Interviewer: How does a small helical protein grip a greasy patch ringed by charged side chains? That is the problem at this site on holo-[acyl-carrier-protein] synthase from Paenibacillaceae.

The target: MIYGIGHDILEIKRVERLLSGKLSEAFMIKVLTTKECELARNRGANKAEFVAGRFAAKEAITKAFGCGIGAIIGFHDIEILPDAWGKPWVQLSEEAWERLDLSGQIVDYAIHLSISHQREMASTYAIVEQLT

The starting binder, 63 residues long: MSEEDEREEAVLDEEERTLRRERRRVKAELRRSSDPAERSSDSSWLRLIDAMIEDLEERRARR

Folding the sequences together gives this model.
């Protein structure tokens, strides 16, 4: 059963403006987990695109849960890492799961994510599926 | 005040100007937007900027 759907679009230039100069690390630390920051630092010219995609993805995921980014699920409660095929794999923190207070267990839910990038925009769709 | 202290203060001033400029930009977008999805994303961005300004103010206070 589909529990919820979320979508977000973000201008990559908005991220580029914060990644320029001395704010880059402070900004990345606010949005990304430690592992995600390591991935971002290795992206070279694609760093802004990567970070914009993660921001939009975390927005879309929390919209799919119905709460948005905030006190229930924050940016660091969501970690998105590539799997063996490079497909985004989503993990939600135990603390955020407890705050959501949904029926069943976290393993009864699947988070599906699609991230698209263009030079100007990052566009993300998220589906939260209740498996049982 | 040392040259190093002056350079550090100049860096903090530039960071604050950048953050406050971004804050003004997103607030202007929020005033113009009626689309709920756009407003939600802009609100999250604004909270992020405000958190970064708050962190910067704490860094200044510790100096």
């Amino acid at each position: 059963m589909i529990y919820g759907i979320g979508h977000d679009i973000l201008e990559i230039k908005r991220v580029e403006r914060l990644l320029s100069g001395k704010l880059s690390e402070a900004f990345m630390i606010k949005v990304l987990t430690t592992k995600e920051c390591e991935l971002a630092r290795n992206r070279g010219a694609n760093k802004a695109e990567f970070v914009a995609g993660r921001f939009a993805a975390k927005e879309a995921i929390t919209k799919a849960f119905g709460c948005g980014i905030g006190a229930i699920i924050g940016f660091h409660d969501i970690e998105i890492l590539p799997d063996a095929w490079g497909k985004p794999w989503v993990q939600l923190s135990e603390e955020a799961w407890e705050r959501l207070d949904l029926s069943g267990q976290i393993v009864d839910y699947a988070i599906h994510l699609s991230i698209s990038h263009q030079r100007e925009m990052a566009s993300t769709y998220a589906i939260v599926e209740q498996l049982t | 005040m040392s040259e190093e202290d002056e350079r550090e203060e100049a860096v903090l001033d530039e960071e604050e100007r950048t953050l406050r400029r971004e804050r003004r930009r997103v607030k202007a977008e929020l005033r113009r937007s009626s689309d709920p999805a756009e407003r939600s994303s802009d609100s999250s961005w604004l909270r992020l900027i405000d958190a970064m300004i708050e962190d910067l103010e704490e860094r200044r206070a510790r100096r």

Designer: The structures here are modelled, so every effect on binding is a prediction, not a measurement. The binder's second helix lays W45, L48 and M52 on a patch that includes the target's L18, F27 and F55, while its first helix runs past the target's R17, K22 and L23.

Interviewer: Binder E22 forms a salt bridge with target R17 and touches L18, while binder D42 pairs with target R14. Is binding preserved with E22R and D42Q?

Designer: No, it's predicted to fall. R22 keeps only the L18 contact, and Q42 hydrogen-bonds to R14. Losing two charge pairs probably costs, though the substitutions can't be separated.

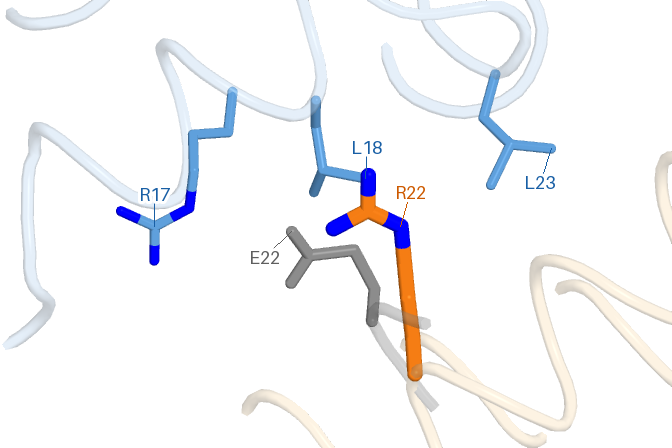
E22R near target R17, L18 and L23, with the old side chain gray, the new one orange and target residues blue. Throughout, dashed lines are the polar contacts of just the one model drawn; the text goes by what most predictions agree on, which may be fewer bonds.

Interviewer: Binder L19 rests on target L23, and binder S40 grazes target E59 and K63. Does the L19F, S40V variant bind more tightly or more loosely?

Designer: Far more loosely, in the model. F19 shifts to target L18, and V40 only brushes K63. The ring may fit poorly where leucine sat, but either substitution could be responsible.

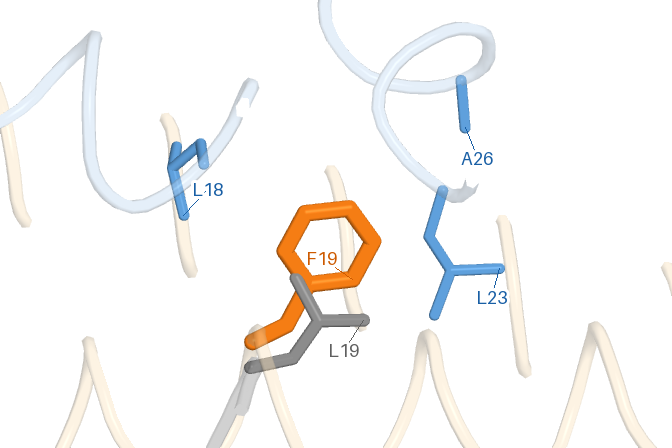
L19F with target L18, L23 and A26.

Interviewer: Binder E15 lies against target K22 and L23, and binder E29 hardly reaches target R14. Do E15A and E29D damage binding?

Designer: They don't; predicted binding is stable. A15 keeps L23, and D29 gains a salt bridge to R14, possibly offsetting the lost K22 contact. Neither is carried forward.

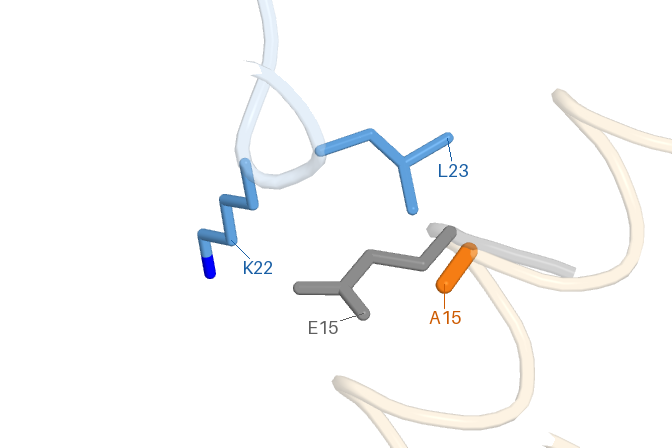
E15A with target K22 and L23.

Interviewer: Binder M52 nestles among target L23, A26, F27 and K30. Combine M52Q with E22Y, replacing R17's partner. Stronger, weaker or unchanged?

Designer: Much weaker by prediction, with no reliable pose to inspect. Removing a salt bridge and putting a polar amide on a greasy surface are both plausible causes.

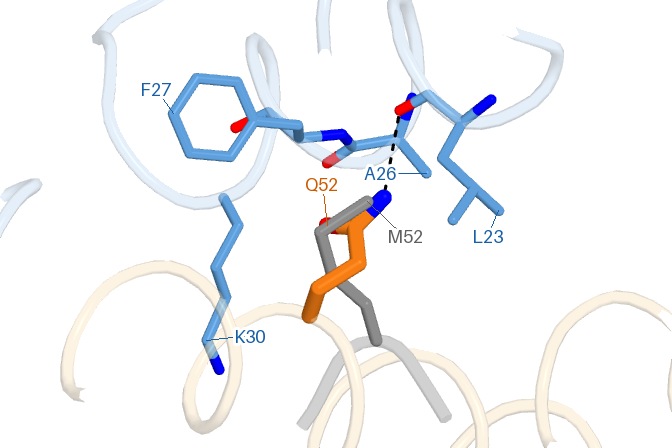
M52Q with target L23, A26, F27 and K30.

Interviewer: L19Y replaces the leucine on target L23, and A37Q an alanine skimming target D8 and K63. Is that a stronger binder or a weaker one?

Designer: A weaker one, as computed. Y19 moves to target L18, as phenylalanine did, and Q37 grazes target H7. Binder R47 loses its hydrogen bond to the target's I69 backbone, so the ring may be nudging the binder out of place.

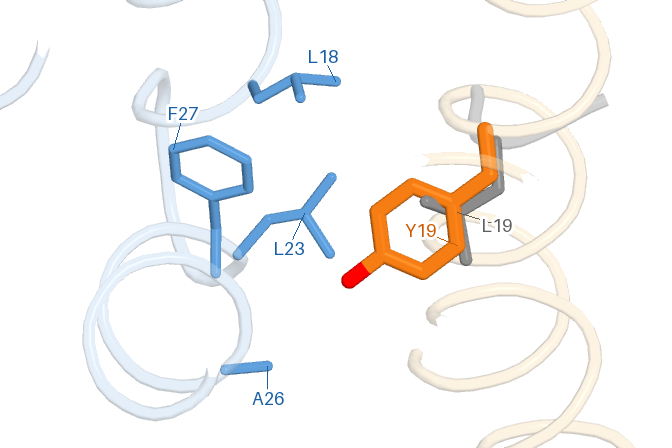
L19Y with target L18, L23, A26 and F27.

Interviewer: Predict the consequence of E22T, at the bridge to target R17, together with E29I, on the fringe of target R14.

Designer: Probably much weaker engagement. T22 makes no lasting contact, and I29 stays marginal. I suspect the missing bridge, although the paired substitution leaves that open.

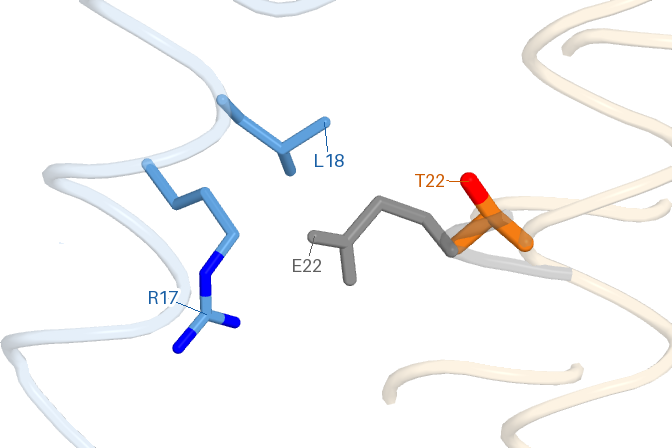
E22T with target R17 and L18.

Interviewer: Binder L48 sits against target F27, K30, V31 and F55. Is binding preserved with L48I plus E15F, beside target K22 and L23?

Designer: No, the prediction is lower. F15 keeps both neighbours, while I48 trades target V31 for F75. Isoleucine branches nearer the backbone and may fit less well, but F15 could share the blame.

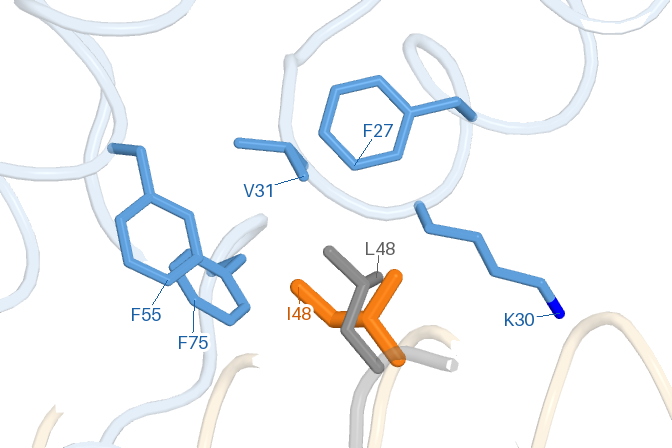
L48I with target F27, K30, V31, F55 and F75.

Interviewer: Binder V11 leans on target K22. Does V11I bind more tightly or more loosely?

Designer: Neither; it's expected to bind about as well. I11 makes the same contact, so the extra carbon seems to add little. The starting sequence remains the working design.

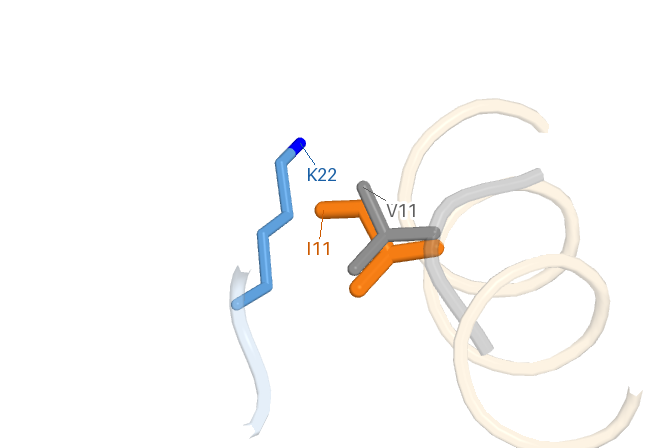
V11I with target K22.

Interviewer: Assess whether L19T, alone at the contact with target L23, damages binding.

Designer: It does; predicted binding suffers badly. T19 still touches L23, but binder contacts with target K22 and I69 disappear. A smaller, more polar residue probably seats the helix less well, and the aromatic variants suggest that bulk is no substitute for leucine's shape.

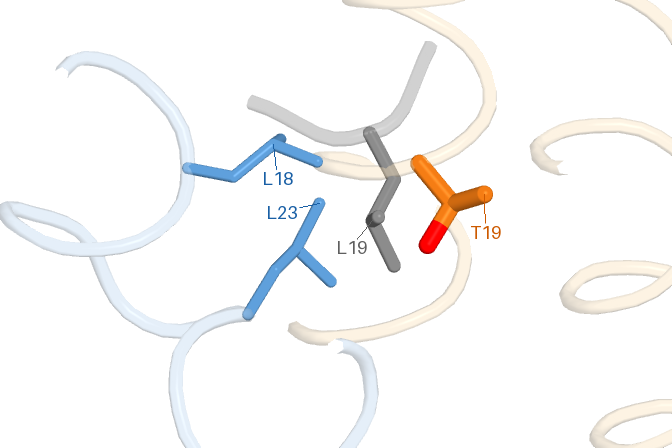
L19T with target L18 and L23.

Interviewer: D42W replaces the binder aspartate that pairs with target R14. Which bin: stronger, weaker or no change?

Designer: Stronger, the model says, and it becomes the working design. W42 lies against R14, and binder S41 exchanges its hydrogen bond to target D8 for bonds to R14 and the I9 backbone. An indole offers arginine a broad, electron-rich face, which with those bonds plausibly outweighs the salt bridge.

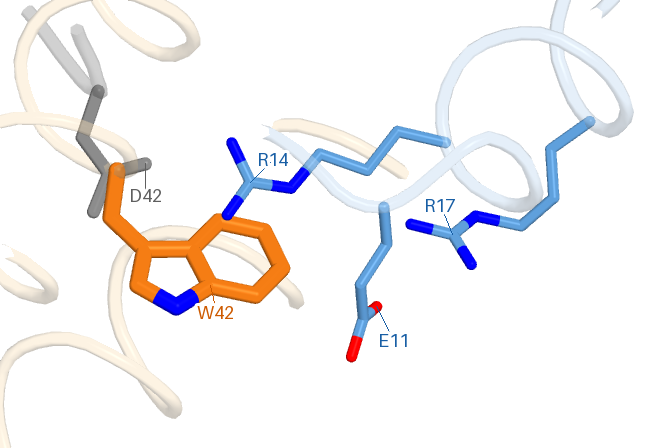
D42W with target E11, R14 and R17.

Interviewer: Binder I49 now only grazes target L18, and M52 occupies its spot by target L23 and F27. Do I49F and M52F make a stronger or weaker binder?

Designer: A far weaker one, by prediction. F49 gains contact with L18, but F52 loses L23, and binder S41 lets go of target R14. Two rigid rings may crowd a surface that flexible methionine could follow.

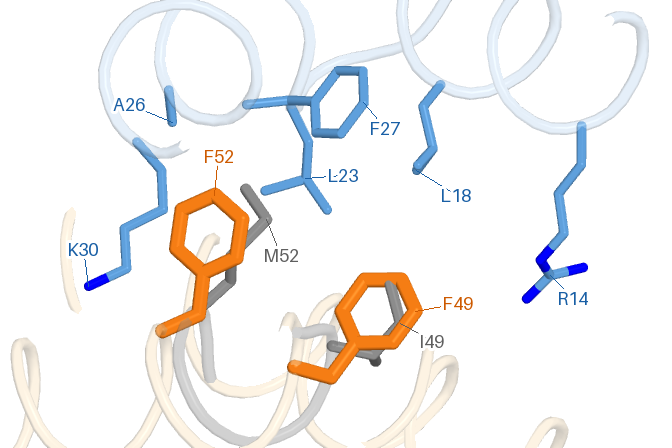
M52F and I49F with target R14, L18, L23, A26, F27 and K30.

Interviewer: Binder S44 hydrogen-bonds to target E59. What follows from S44G together with V11I, against target K22?

Designer: Probably stronger engagement, and both join W42 in the working design. I11 keeps K22, while G44 barely reaches target F55 and E59. V11I was neutral earlier, which points toward glycine, though that was before W42. Dropping the side chain may let the helix settle closer; the contacts alone don't explain the gain.

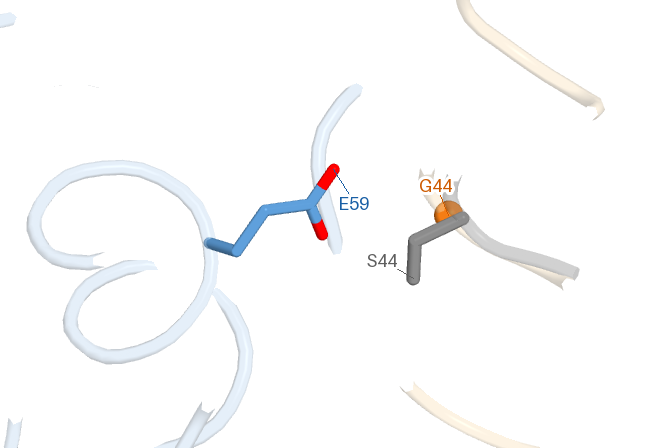
S44G with target E59.

Interviewer: Binder R59 just brushes target A26. Is binding preserved in R59E?

Designer: Yes, essentially preserved in the model. The glutamate finds no steady partner, and the position seems too peripheral for charge to matter. The working design keeps arginine.

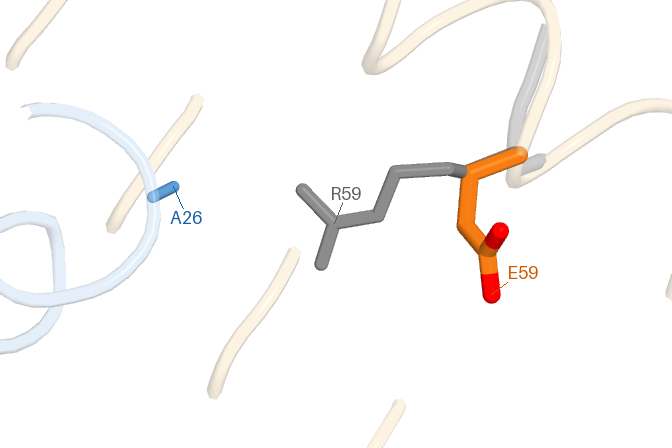
R59E with target A26.

Interviewer: Binder S41 bonds to target R14 and the I9 backbone, and E22 still pairs with target R17. Is the E22Q, S41E variant tighter or looser?

Designer: Predicted to be far looser, and the model can't place it with confidence. Glutamine lacks the charge for R17, while glutamate may be too large for serine's niche and would sit near target D8. Either might suffice.

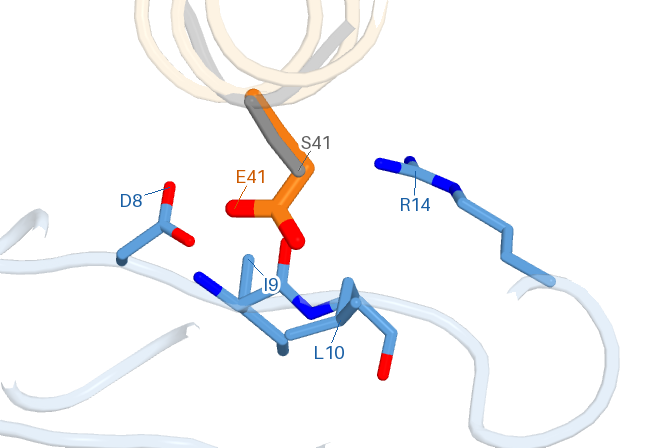
S41E with target D8, I9, L10 and R14, the variant laid onto the earlier design's pose.

Interviewer: Binder R25 lies against target R17, positive beside positive. Does R25L damage binding?

Designer: It does; computed binding drops. L25 scarcely reaches R17, and binder S41 loses its backbone bond to target R14. Arginines can stack despite their charge, and that packing may be worth more than the repulsion costs.

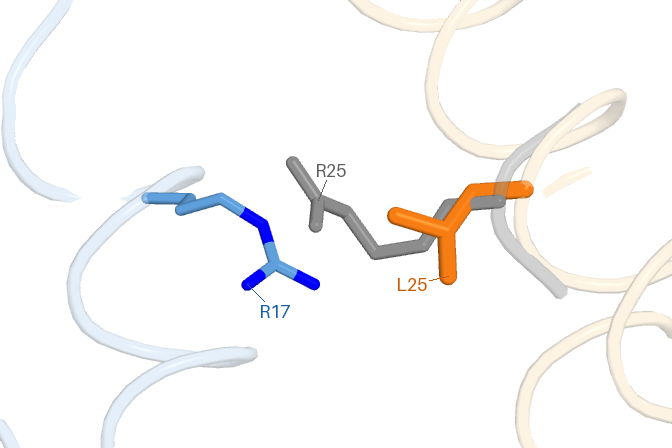
R25L with target R17.

Interviewer: Sort E22N, a lone substitution at the bridge to target R17, as stronger, weaker or no change.

Designer: Much weaker, as modelled, with no trustworthy pose. Asparagine is both shorter and neutral, so this variant implicates position 22 without saying whether reach or charge matters.

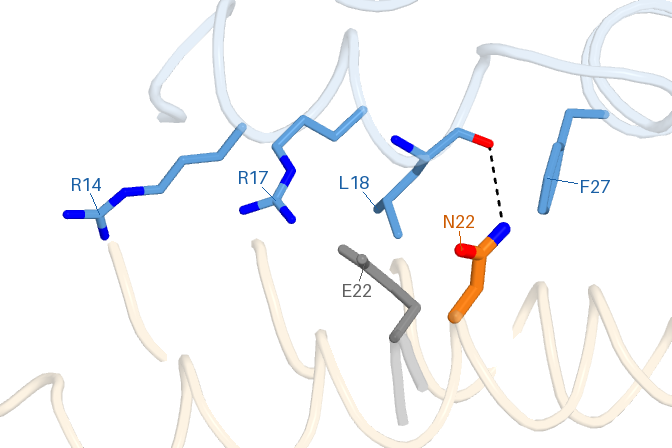
E22N with target R14, R17, L18 and F27.

Interviewer: Binder D55 forms a salt bridge with target K30. Which describes D55K with L19I, on target L23: stronger or weaker?

Designer: Far weaker, the prediction goes. I19 still touches L23, but K55 has no stable contact. Lysine facing lysine is a likely cost, and isoleucine's different shape could be another.

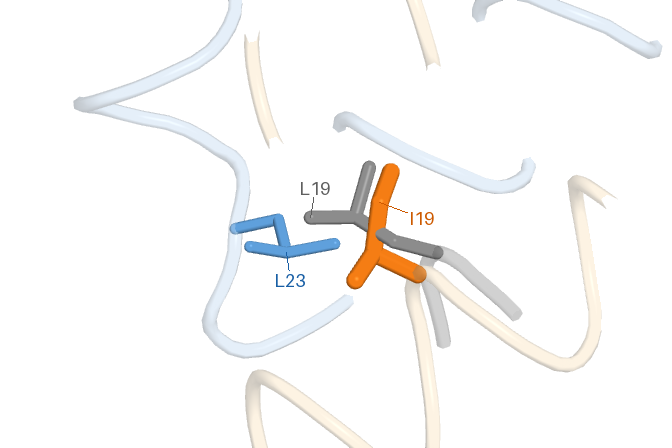
L19I with target L23.

Interviewer: Predict the effect of D55E at that same bridge to target K30.

Designer: Probably no change. E55 keeps the bridge, and binder L48 regains contact with K30. A flexible lysine can apparently meet either acid. The working design keeps aspartate.

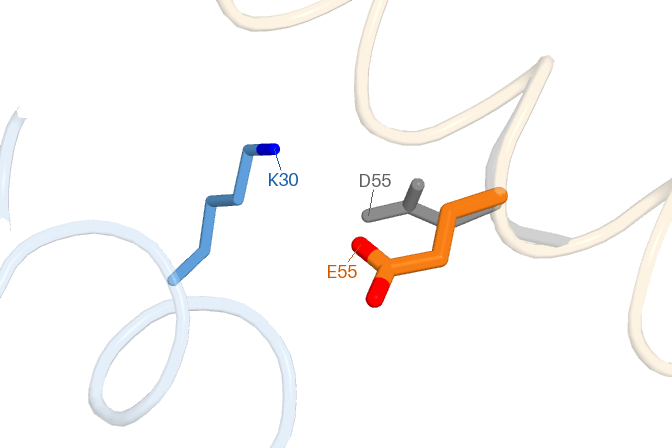
D55E with target K30.

Interviewer: Is binding preserved in E22D, which shortens the acid paired with target R17?

Designer: No, it's predicted to fall sharply, and the pose becomes uncertain. The charge is unchanged, so glutamate's length probably matters, perhaps along with its greater preference for helices.

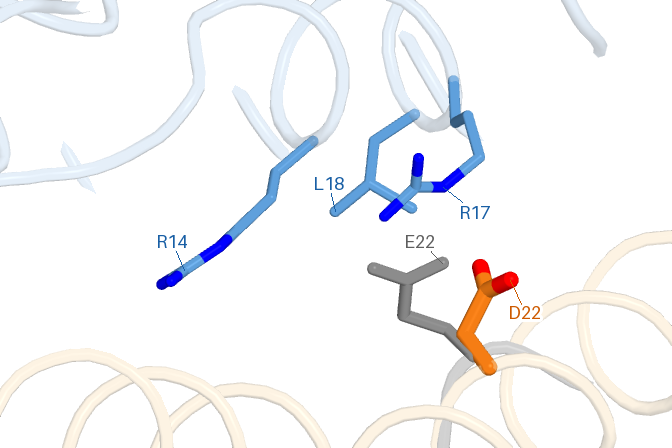
E22D with target R14, R17 and L18, the variant laid onto the earlier design's pose.

Interviewer: Which design comes out best overall?

Designer: The one carrying V11I, D42W and S44G. It is predicted to bind far better than the start, with a confidently modelled interface.

Its sequence: MSEEDEREEAILDEEERTLRRERRRVKAELRRSSDPAERSSWSGWLRLIDAMIEDLEERRARR

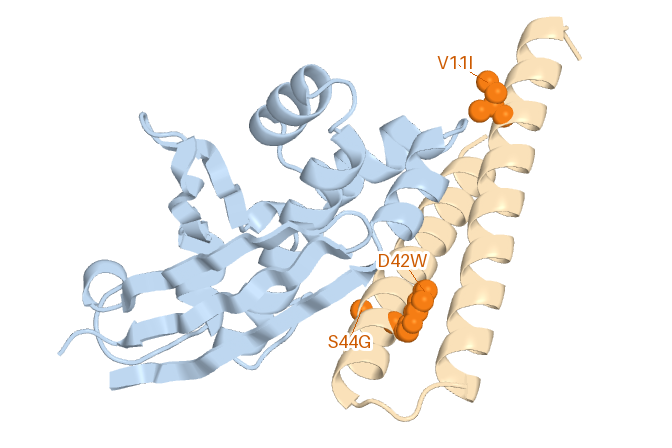
The final complex, target pale blue and binder pale orange, with side chains that differ from the start as orange spheres.

Interviewer: So what does this target want from a binder?

Designer: The predictions favor a hydrophobic core of binder W45, L48 and M52 over target L18, F27, F55 and their neighbours, with leucine at 19 against target L23. W45 is never varied, so its role rests on contacts alone. Beside target R14 they favor tryptophan at 42 and the hydrogen-bonding serine at 41. Glycine probably suits 44, and in the final model binder R47 pairs with target E59.

At the rim, they favor glutamate specifically at 22 and arginine at 25, both against target R17, and either acid at 55 for target K30. Binder positions 11 and 59 look tolerant, as perhaps are 15 and 29. They argue against shortening or neutralizing E22 and against replacing L19. Less certainly, since those substitutions come in pairs, they disfavor isoleucine at 48, rings at 49 and 52, a polar residue at 52, an acid at 41 and a positive charge at 55.